Side-chain replacements in a minibinder against a ribosome hibernation promoting factor

The target is the ribosome hibernation promoting factor from Planctomycetota.

Target sequence: MQLTVKSRHVEVPEEIRKYAETKASKLPRFLDRISAIEFVLDQESDLWTAELIVKVDRASDFVAKETGPDRYALIDSIVEKVERQLIRHKEKVKDHHPRQNH

Starting binder sequence: GRRLSDEELARGIRAEVEALAELGPRGSEKELEAAYDREFGYLLQRVAEAEDEDEDDEERRERSRRARRRIYRAFAQMRRTERAVRRARRAQ

Backbone model:
Amino acid sequence: MQLTVKSRHVEVPEEIRKYAETKASKLPRFLDRISAIEFVLDQESDLWTAELIVKVDRASDFVAKETGPDRYALIDSIVEKVERQLIRHKEKVKDHHPRQNH
Amino acid sequence: GRRLSDEELARGIRAEVEALAELGPRGSEKELEAAYDREFGYLLQRVAEAEDEDEDDEERRERSRRARRRIYRAFAQMRRTERAVRRARRAQ
Repeated sequence: MQLTVKSRHVEVPEEIRKYAETKASKLPRFLDRISAIEFVLDQESDLWTAELIVKVDRASDFVAKETGPDRYALIDSIVEKVERQLIRHKEKVKDHHPRQNH
Repeated sequence: GRRLSDEELARGIRAEVEALAELGPRGSEKELEAAYDREFGYLLQRVAEAEDEDEDDEERRERSRRARRRIYRAFAQMRRTERAVRRARRAQ
């Protein structure tokens, strides 16, 4: 599994990078087929846009995007949004069993 | 590794708020933002690491979520206060 934190327009401070990595490191606990996790952080004036892309083998990507003034709050929010998507996906796969054997 | 207690968090927030308040009247906006990233980021990182150690404790997760909200509120209030002080200086 690869995890990256990047920005097109600004340098990502180490504190922010470390926080994003810590929060995202929990995601594989919800789904073991995650192949890549990518954070994209960009600033426009006083607002930040954060996007989280979680790539999964043999499934569509899980994506959350949000804009706000606080990078840490954005990271928290988009990770929680993807967590909910992963949990719902896992529950649907259990109910609709043929696609994932145990 | 011990988990970050509510009392340790409260002390940490007070210490960071006091340090930033001392910088705010004299620091540039860039210096203040860097100090926020450093000081509040340190506390947020501690809370995030504590969550990782306690996977299934819903009460613990709720407490961590509340702790993060306290940190965010302190940060937002400091920013509002600093902007108000800077506006007042320009009006003089």

Every structure and outcome described here comes from prediction, and nothing has been measured.

Mutant 1. The replacement p.Lys30Glu reverses a charge in the binder's second helix. The starting design has no reliable placement on the target, so Lys30 has no known partner. The predicted effect is negative. The mutant is also unplaced, leaving no contacts to explain the result.

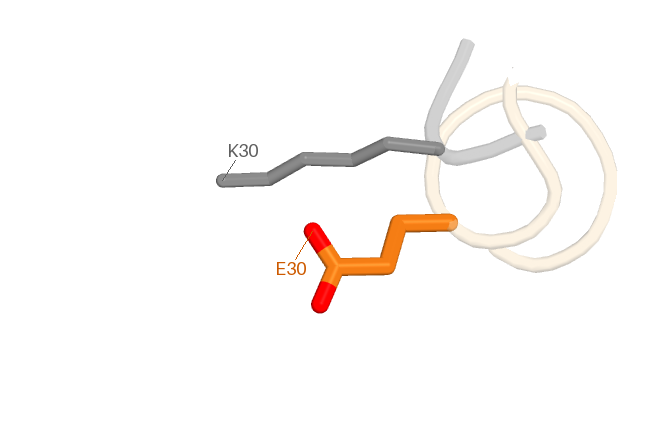
Position 30 in p.Lys30Glu, with the old side chain gray and the new one orange; target residues, blue in these close-ups, are too distant to appear. Each close-up shows one of several predicted models, with close polar atoms joined by dashes; the text counts only contacts that most of the models share.

Mutant 2. The pair p.Leu44Phe + p.Glu49Met adds an aromatic ring and removes a charge in the second helix, where neither original residue has an assignable contact. It is computed to be unfavorable. The binding mode remains uncertain, and the two effects cannot be separated.

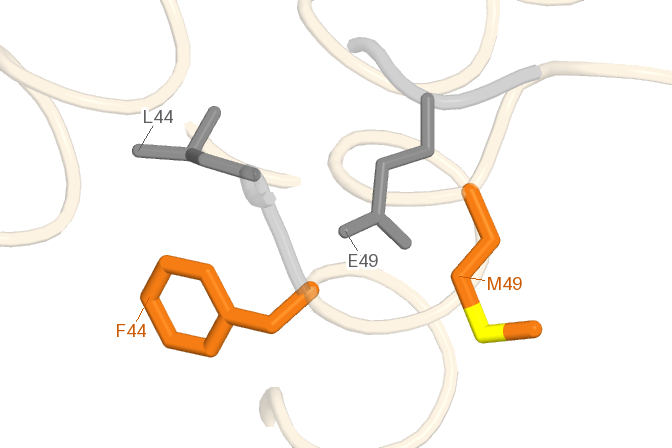
The sites of p.Leu44Phe + p.Glu49Met, with no target residue in range.

Mutant 3. In the third helix, p.Arg79His shortens a basic side chain with no established partner. The change is predicted to destabilize the complex, and no trustworthy pose emerges to show why.

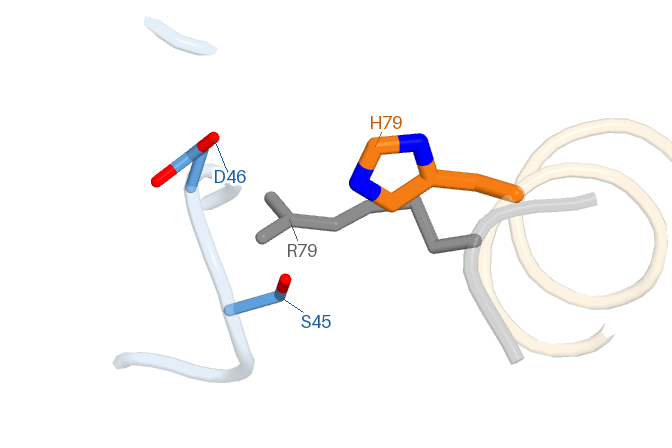
The replacement p.Arg79His with target Ser45 and Asp46, the old binder overlaid on the new pose.

Mutant 4. Next, p.Glu49Ala + p.Tyr72Phe removes a carboxylate from the binder's second helix and a hydroxyl from its third, neither with known contacts. The predicted effect is negative. With the binder still unplaced, this says little about either position.

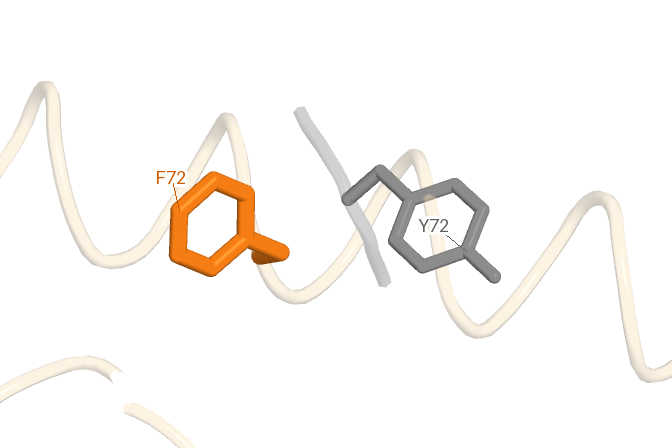
The p.Tyr72Phe site, with no target residue near enough to draw.

Mutant 5. The replacement p.Asp37Met makes an acidic position in the second helix hydrophobic. The aspartate's partners are undefined at this stage. The mutant is computed to be unfavorable, and its pose is too uncertain to suggest a cause.

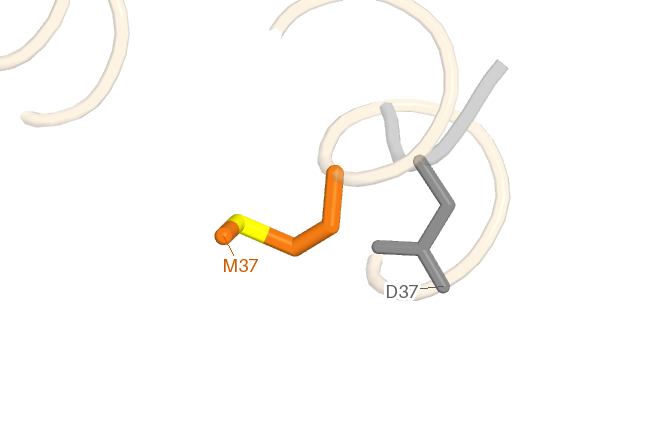
Position 37 in p.Asp37Met, without nearby target residues.

Mutant 6. Both replacements in p.Glu49Asp + p.Arg68Lys preserve charge while shortening a side chain, in the second and third helices respectively. Neither original has a dependable contact. Together they are predicted to destabilize the complex, which again lacks a settled geometry.

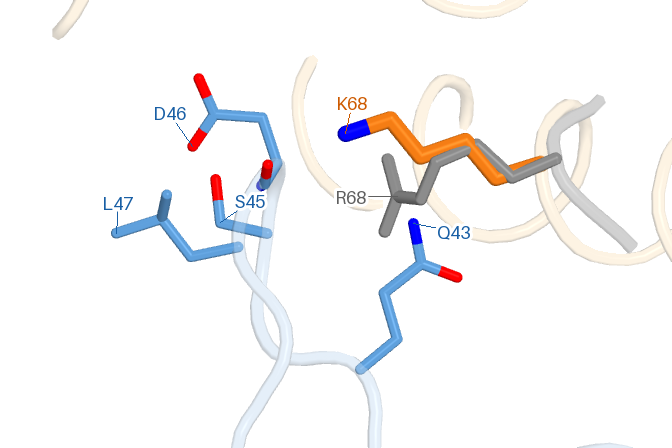
The replacement p.Arg68Lys with target Gln43, Ser45, Asp46 and Leu47, the old binder overlaid on the new pose.

Mutant 7. Binder Arg79, still without a known partner, becomes aromatic in p.Arg79Tyr. The predicted effect is negative. Like histidine, tyrosine yields no credible pose, and the starting sequence remains the best design so far.

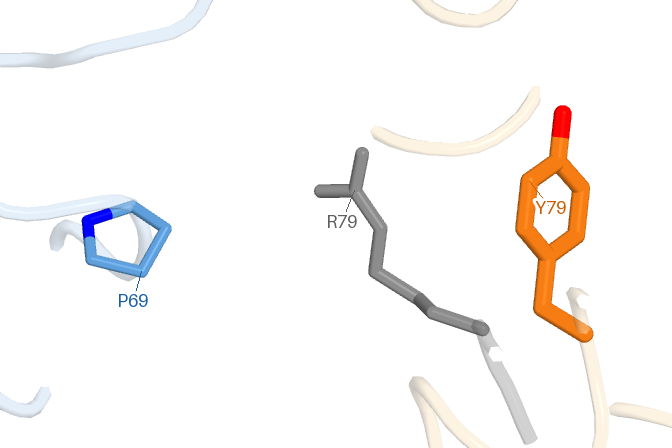
The replacement p.Arg79Tyr beside target Pro69.

Mutant 8. In the second helix, p.Gln45Met exchanges a polar amide of undetermined contacts for a thioether of similar length. The modelled interface improves, and the replacement is carried forward. The binder now takes a defined position, with Met45 lying against target Tyr19 and Thr22. A flexible, nonpolar side chain probably suits the ring and methyl group of this helical surface, and it costs less to remove from water than an amide.

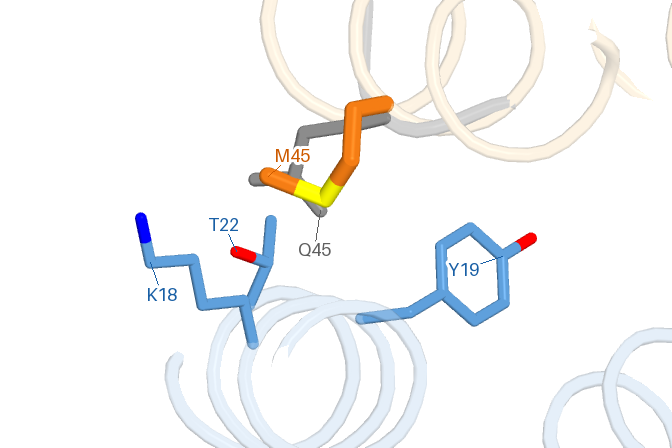
The replacement p.Gln45Met with target Lys18, Tyr19 and Thr22.

Mutant 9. The pair p.Asp52Asn + p.Tyr72Ala alters two interface residues. Binder Asp52, in a loop, rests against target Lys26 and forms a salt bridge with Arg29. Binder Tyr72 packs against the target's own Tyr72 and Ala73, and hydrogen-bonds to the backbone of target Tyr72 and to Asp76. The pair is computed to be strongly unfavorable, and Met45 alone is retained. The pose becomes unreliable, which could reflect the lost charge, the lost ring or both.

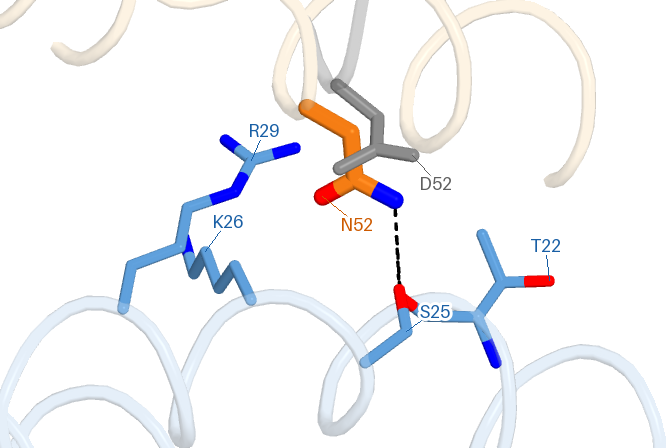
The replacement p.Asp52Asn with target Thr22, Ser25, Lys26 and Arg29.

Mutant 10. The replacement p.Asp54Gln neutralizes a binder loop residue that makes no persistent contact with the target. The modelled interface deteriorates. Glutamine finds no lasting partner either, so direct contacts do not account for the loss.

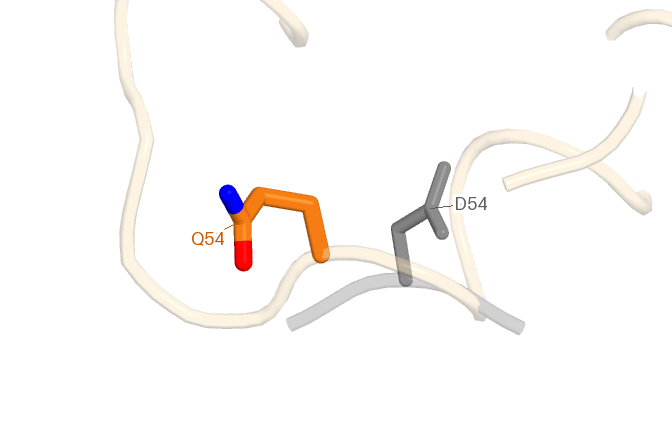
Position 54 in p.Asp54Gln, with no target residue close by.

Mutant 11. Here p.Leu44Phe appears alone, on a binder whose Leu44 sits against target Tyr19 and Tyr72. It is predicted to destabilize the complex and is discarded. The binder no longer docks with confidence. The space by the tyrosines may accommodate leucine but not a larger, rigid ring, a reading compatible with mutant 2.

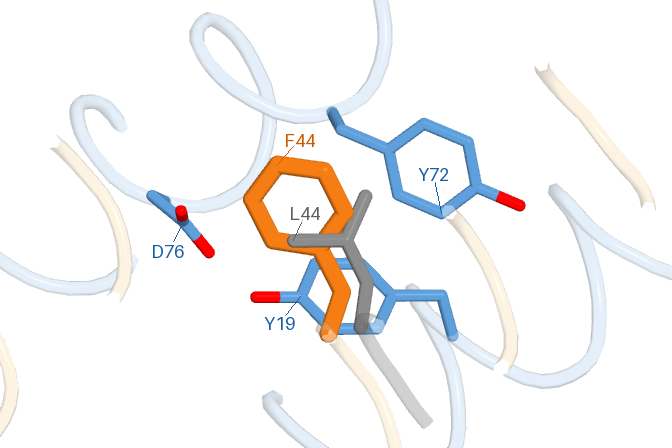
The replacement p.Leu44Phe among target Tyr19, Tyr72 and Asp76.

Mutant 12. Both sites of p.Glu33Gln + p.Ala48Glu lie in the second helix. Binder Glu33 only grazes target Arg71, while Ala48 lightly touches target Tyr19, Thr22, Lys23 and Lys26. The predicted effect is positive, and both replacements join the best design so far. Gln33 stays marginal, whereas Glu48 packs along target Lys23 and Lys26, forms salt bridges with both and makes a backbone hydrogen bond with Lys26. Binder Glu51 gives up its salt bridge to Lys23. A long acidic side chain reaching these lysines is the likelier source of the gain, although neither replacement is tested alone.

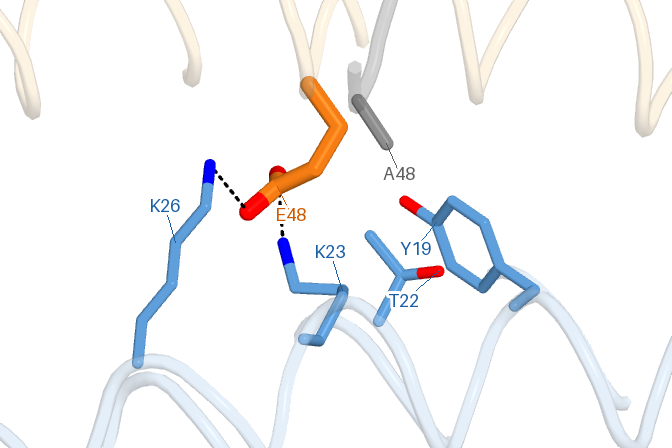
The replacement p.Ala48Glu with target Tyr19, Thr22, Lys23 and Lys26.

Mutant 13. The replacement p.Arg38Gly removes a second-helix side chain that leans on target Glu15. The modelled interface deteriorates sharply, and the arginine stays. No dependable pose survives. Glycine gives up the contact and also favors helices poorly, so it may loosen the segment that carries binder Leu44, Met45 and Glu48.

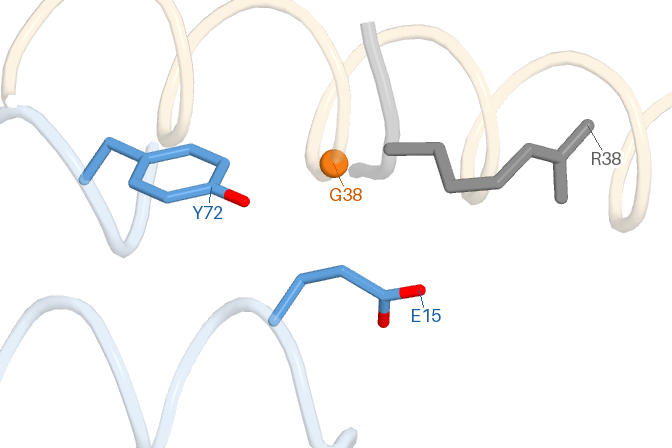
The replacement p.Arg38Gly with target Glu15 and Tyr72, the mutant overlaid on the earlier pose.

Mutant 14. In p.Ala15Glu + p.Glu48Asp, binder Ala15 belongs to the first helix and has no steady target contact, while Glu48 engages target Lys23 and Lys26. The predicted effect is strongly negative, and neither replacement is kept. The binder's placement becomes uncertain. Aspartate may be too short to reach both lysines, but a new charge at position 15 could also disturb the binder's fold.

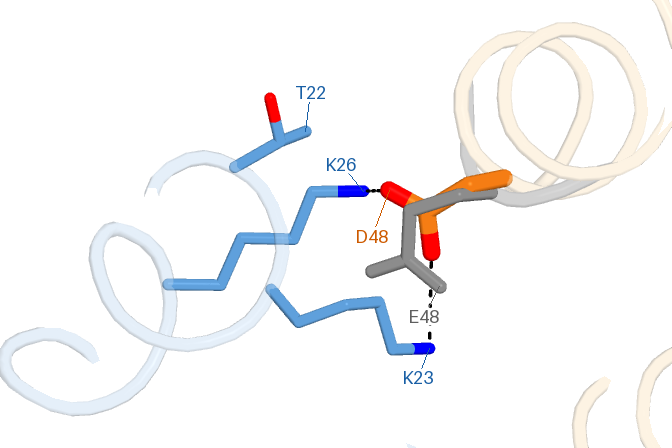
The replacement p.Glu48Asp with target Thr22, Lys23 and Lys26.

Mutant 15. The replacement p.Phe40Ala strips a ring from the second helix, where it packs against target Tyr72. This is computed to be favorable and is carried forward. Ala40 only brushes that tyrosine, and binder Tyr72 stops packing against target Asp76. Reduced contact does not itself explain the gain, but the phenylalanine may have crowded the target ring.

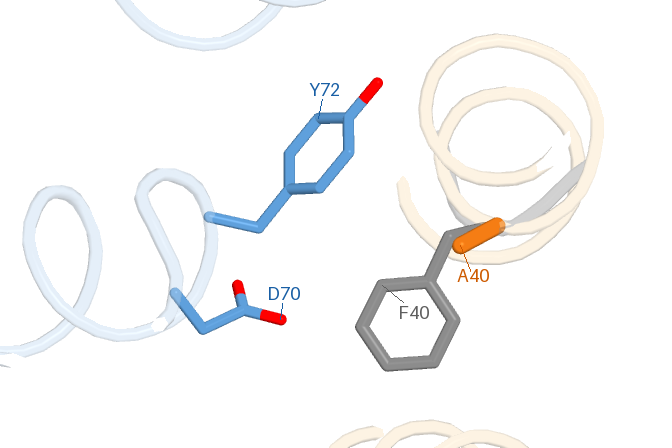
The replacement p.Phe40Ala with target Asp70 and Tyr72.

Mutant 16. Now p.Tyr72Phe is made alone. In the best design so far, binder Tyr72 packs against target Tyr72 and Ala73, and hydrogen-bonds to their backbone and to Asp76. The replacement is predicted to stabilize the complex and is kept. Phe72 lies instead against target Pro69 and Asp70, and other contacts rearrange. Binder Arg61 now packs against target Glu80, while Arg65 loses its salt bridge there. Binder Arg68 escapes the like charge of target Lys23, although binder Glu29 and Arg60 approach like charges at target Asp46 and Lys26. Losing the hydroxyl may free the ring to settle on the proline as the binder shifts. The contrast with mutant 4 could stem from its accompanying p.Glu49Ala or from the absence of the replacements retained since.

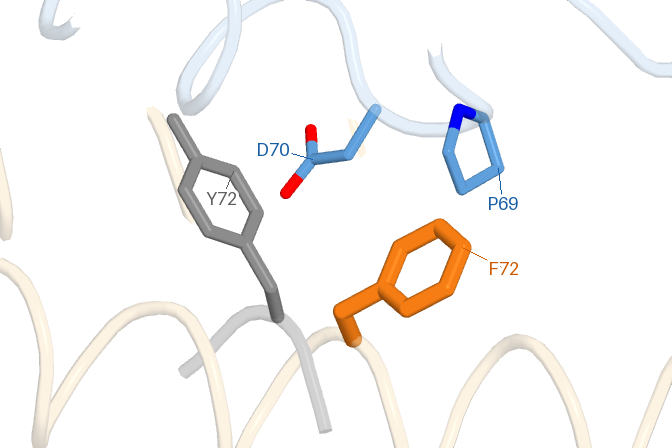
The replacement p.Tyr72Phe with target Pro69 and Asp70, the old binder overlaid on the new pose.

The best design overall is mutant 16, which carries p.Glu33Gln + p.Phe40Ala + p.Gln45Met + p.Ala48Glu + p.Tyr72Phe. Its modelled interface is far better than that of the starting design and is predicted with confidence.

Final binder sequence: GRRLSDEELARGIRAEVEALAELGPRGSEKELQAAYDREAGYLLMRVEEAEDEDEDDEERRERSRRARRRIFRAFAQMRRTERAVRRARRAQ

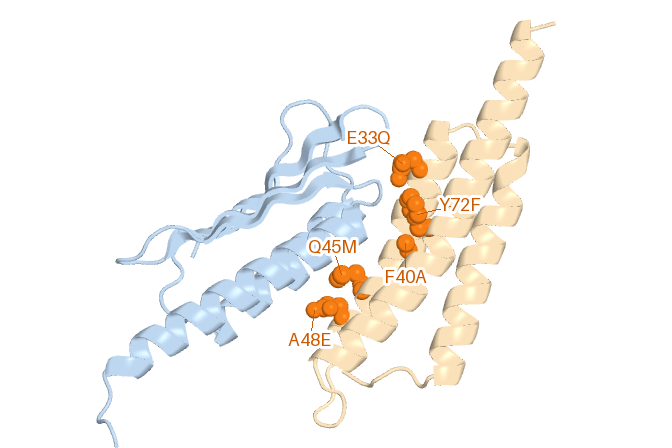
The final complex, with the target pale blue, the binder pale orange and the side chains that differ from the start as orange spheres.

On this target, the predictions favor a helix that presents moderately sized nonpolar side chains to Tyr19, Thr22 and Tyr72. In the binder these are methionine at 45, leucine at 44 and alanine at 40, with Gly41 making a backbone hydrogen bond to target Tyr72. On the third helix, phenylalanine at 72 suits the target's Pro69 and Asp70 loop.

Complementary charges surround this center. Binder Glu48 pairs with target Lys23 and Lys26, and Glu51 with Lys26 and Arg29. Binder Asp37 pairs with target Arg71, while Tyr36 hydrogen-bonds to Asp70. Among the binder's arginines, Arg61 meets target Glu80 and Glu83, Arg68 meets Asp76, and Arg83 meets Asp46, although most of these polar contacts are not tested individually.

The predictions disfavor phenylalanine at binder positions 40 and 44, glycine at 38 and glutamine at 54. Less certainly, because each comes with a second replacement, they argue against shortening Glu48, neutralizing Asp52 or reducing binder residue 72 to alanine.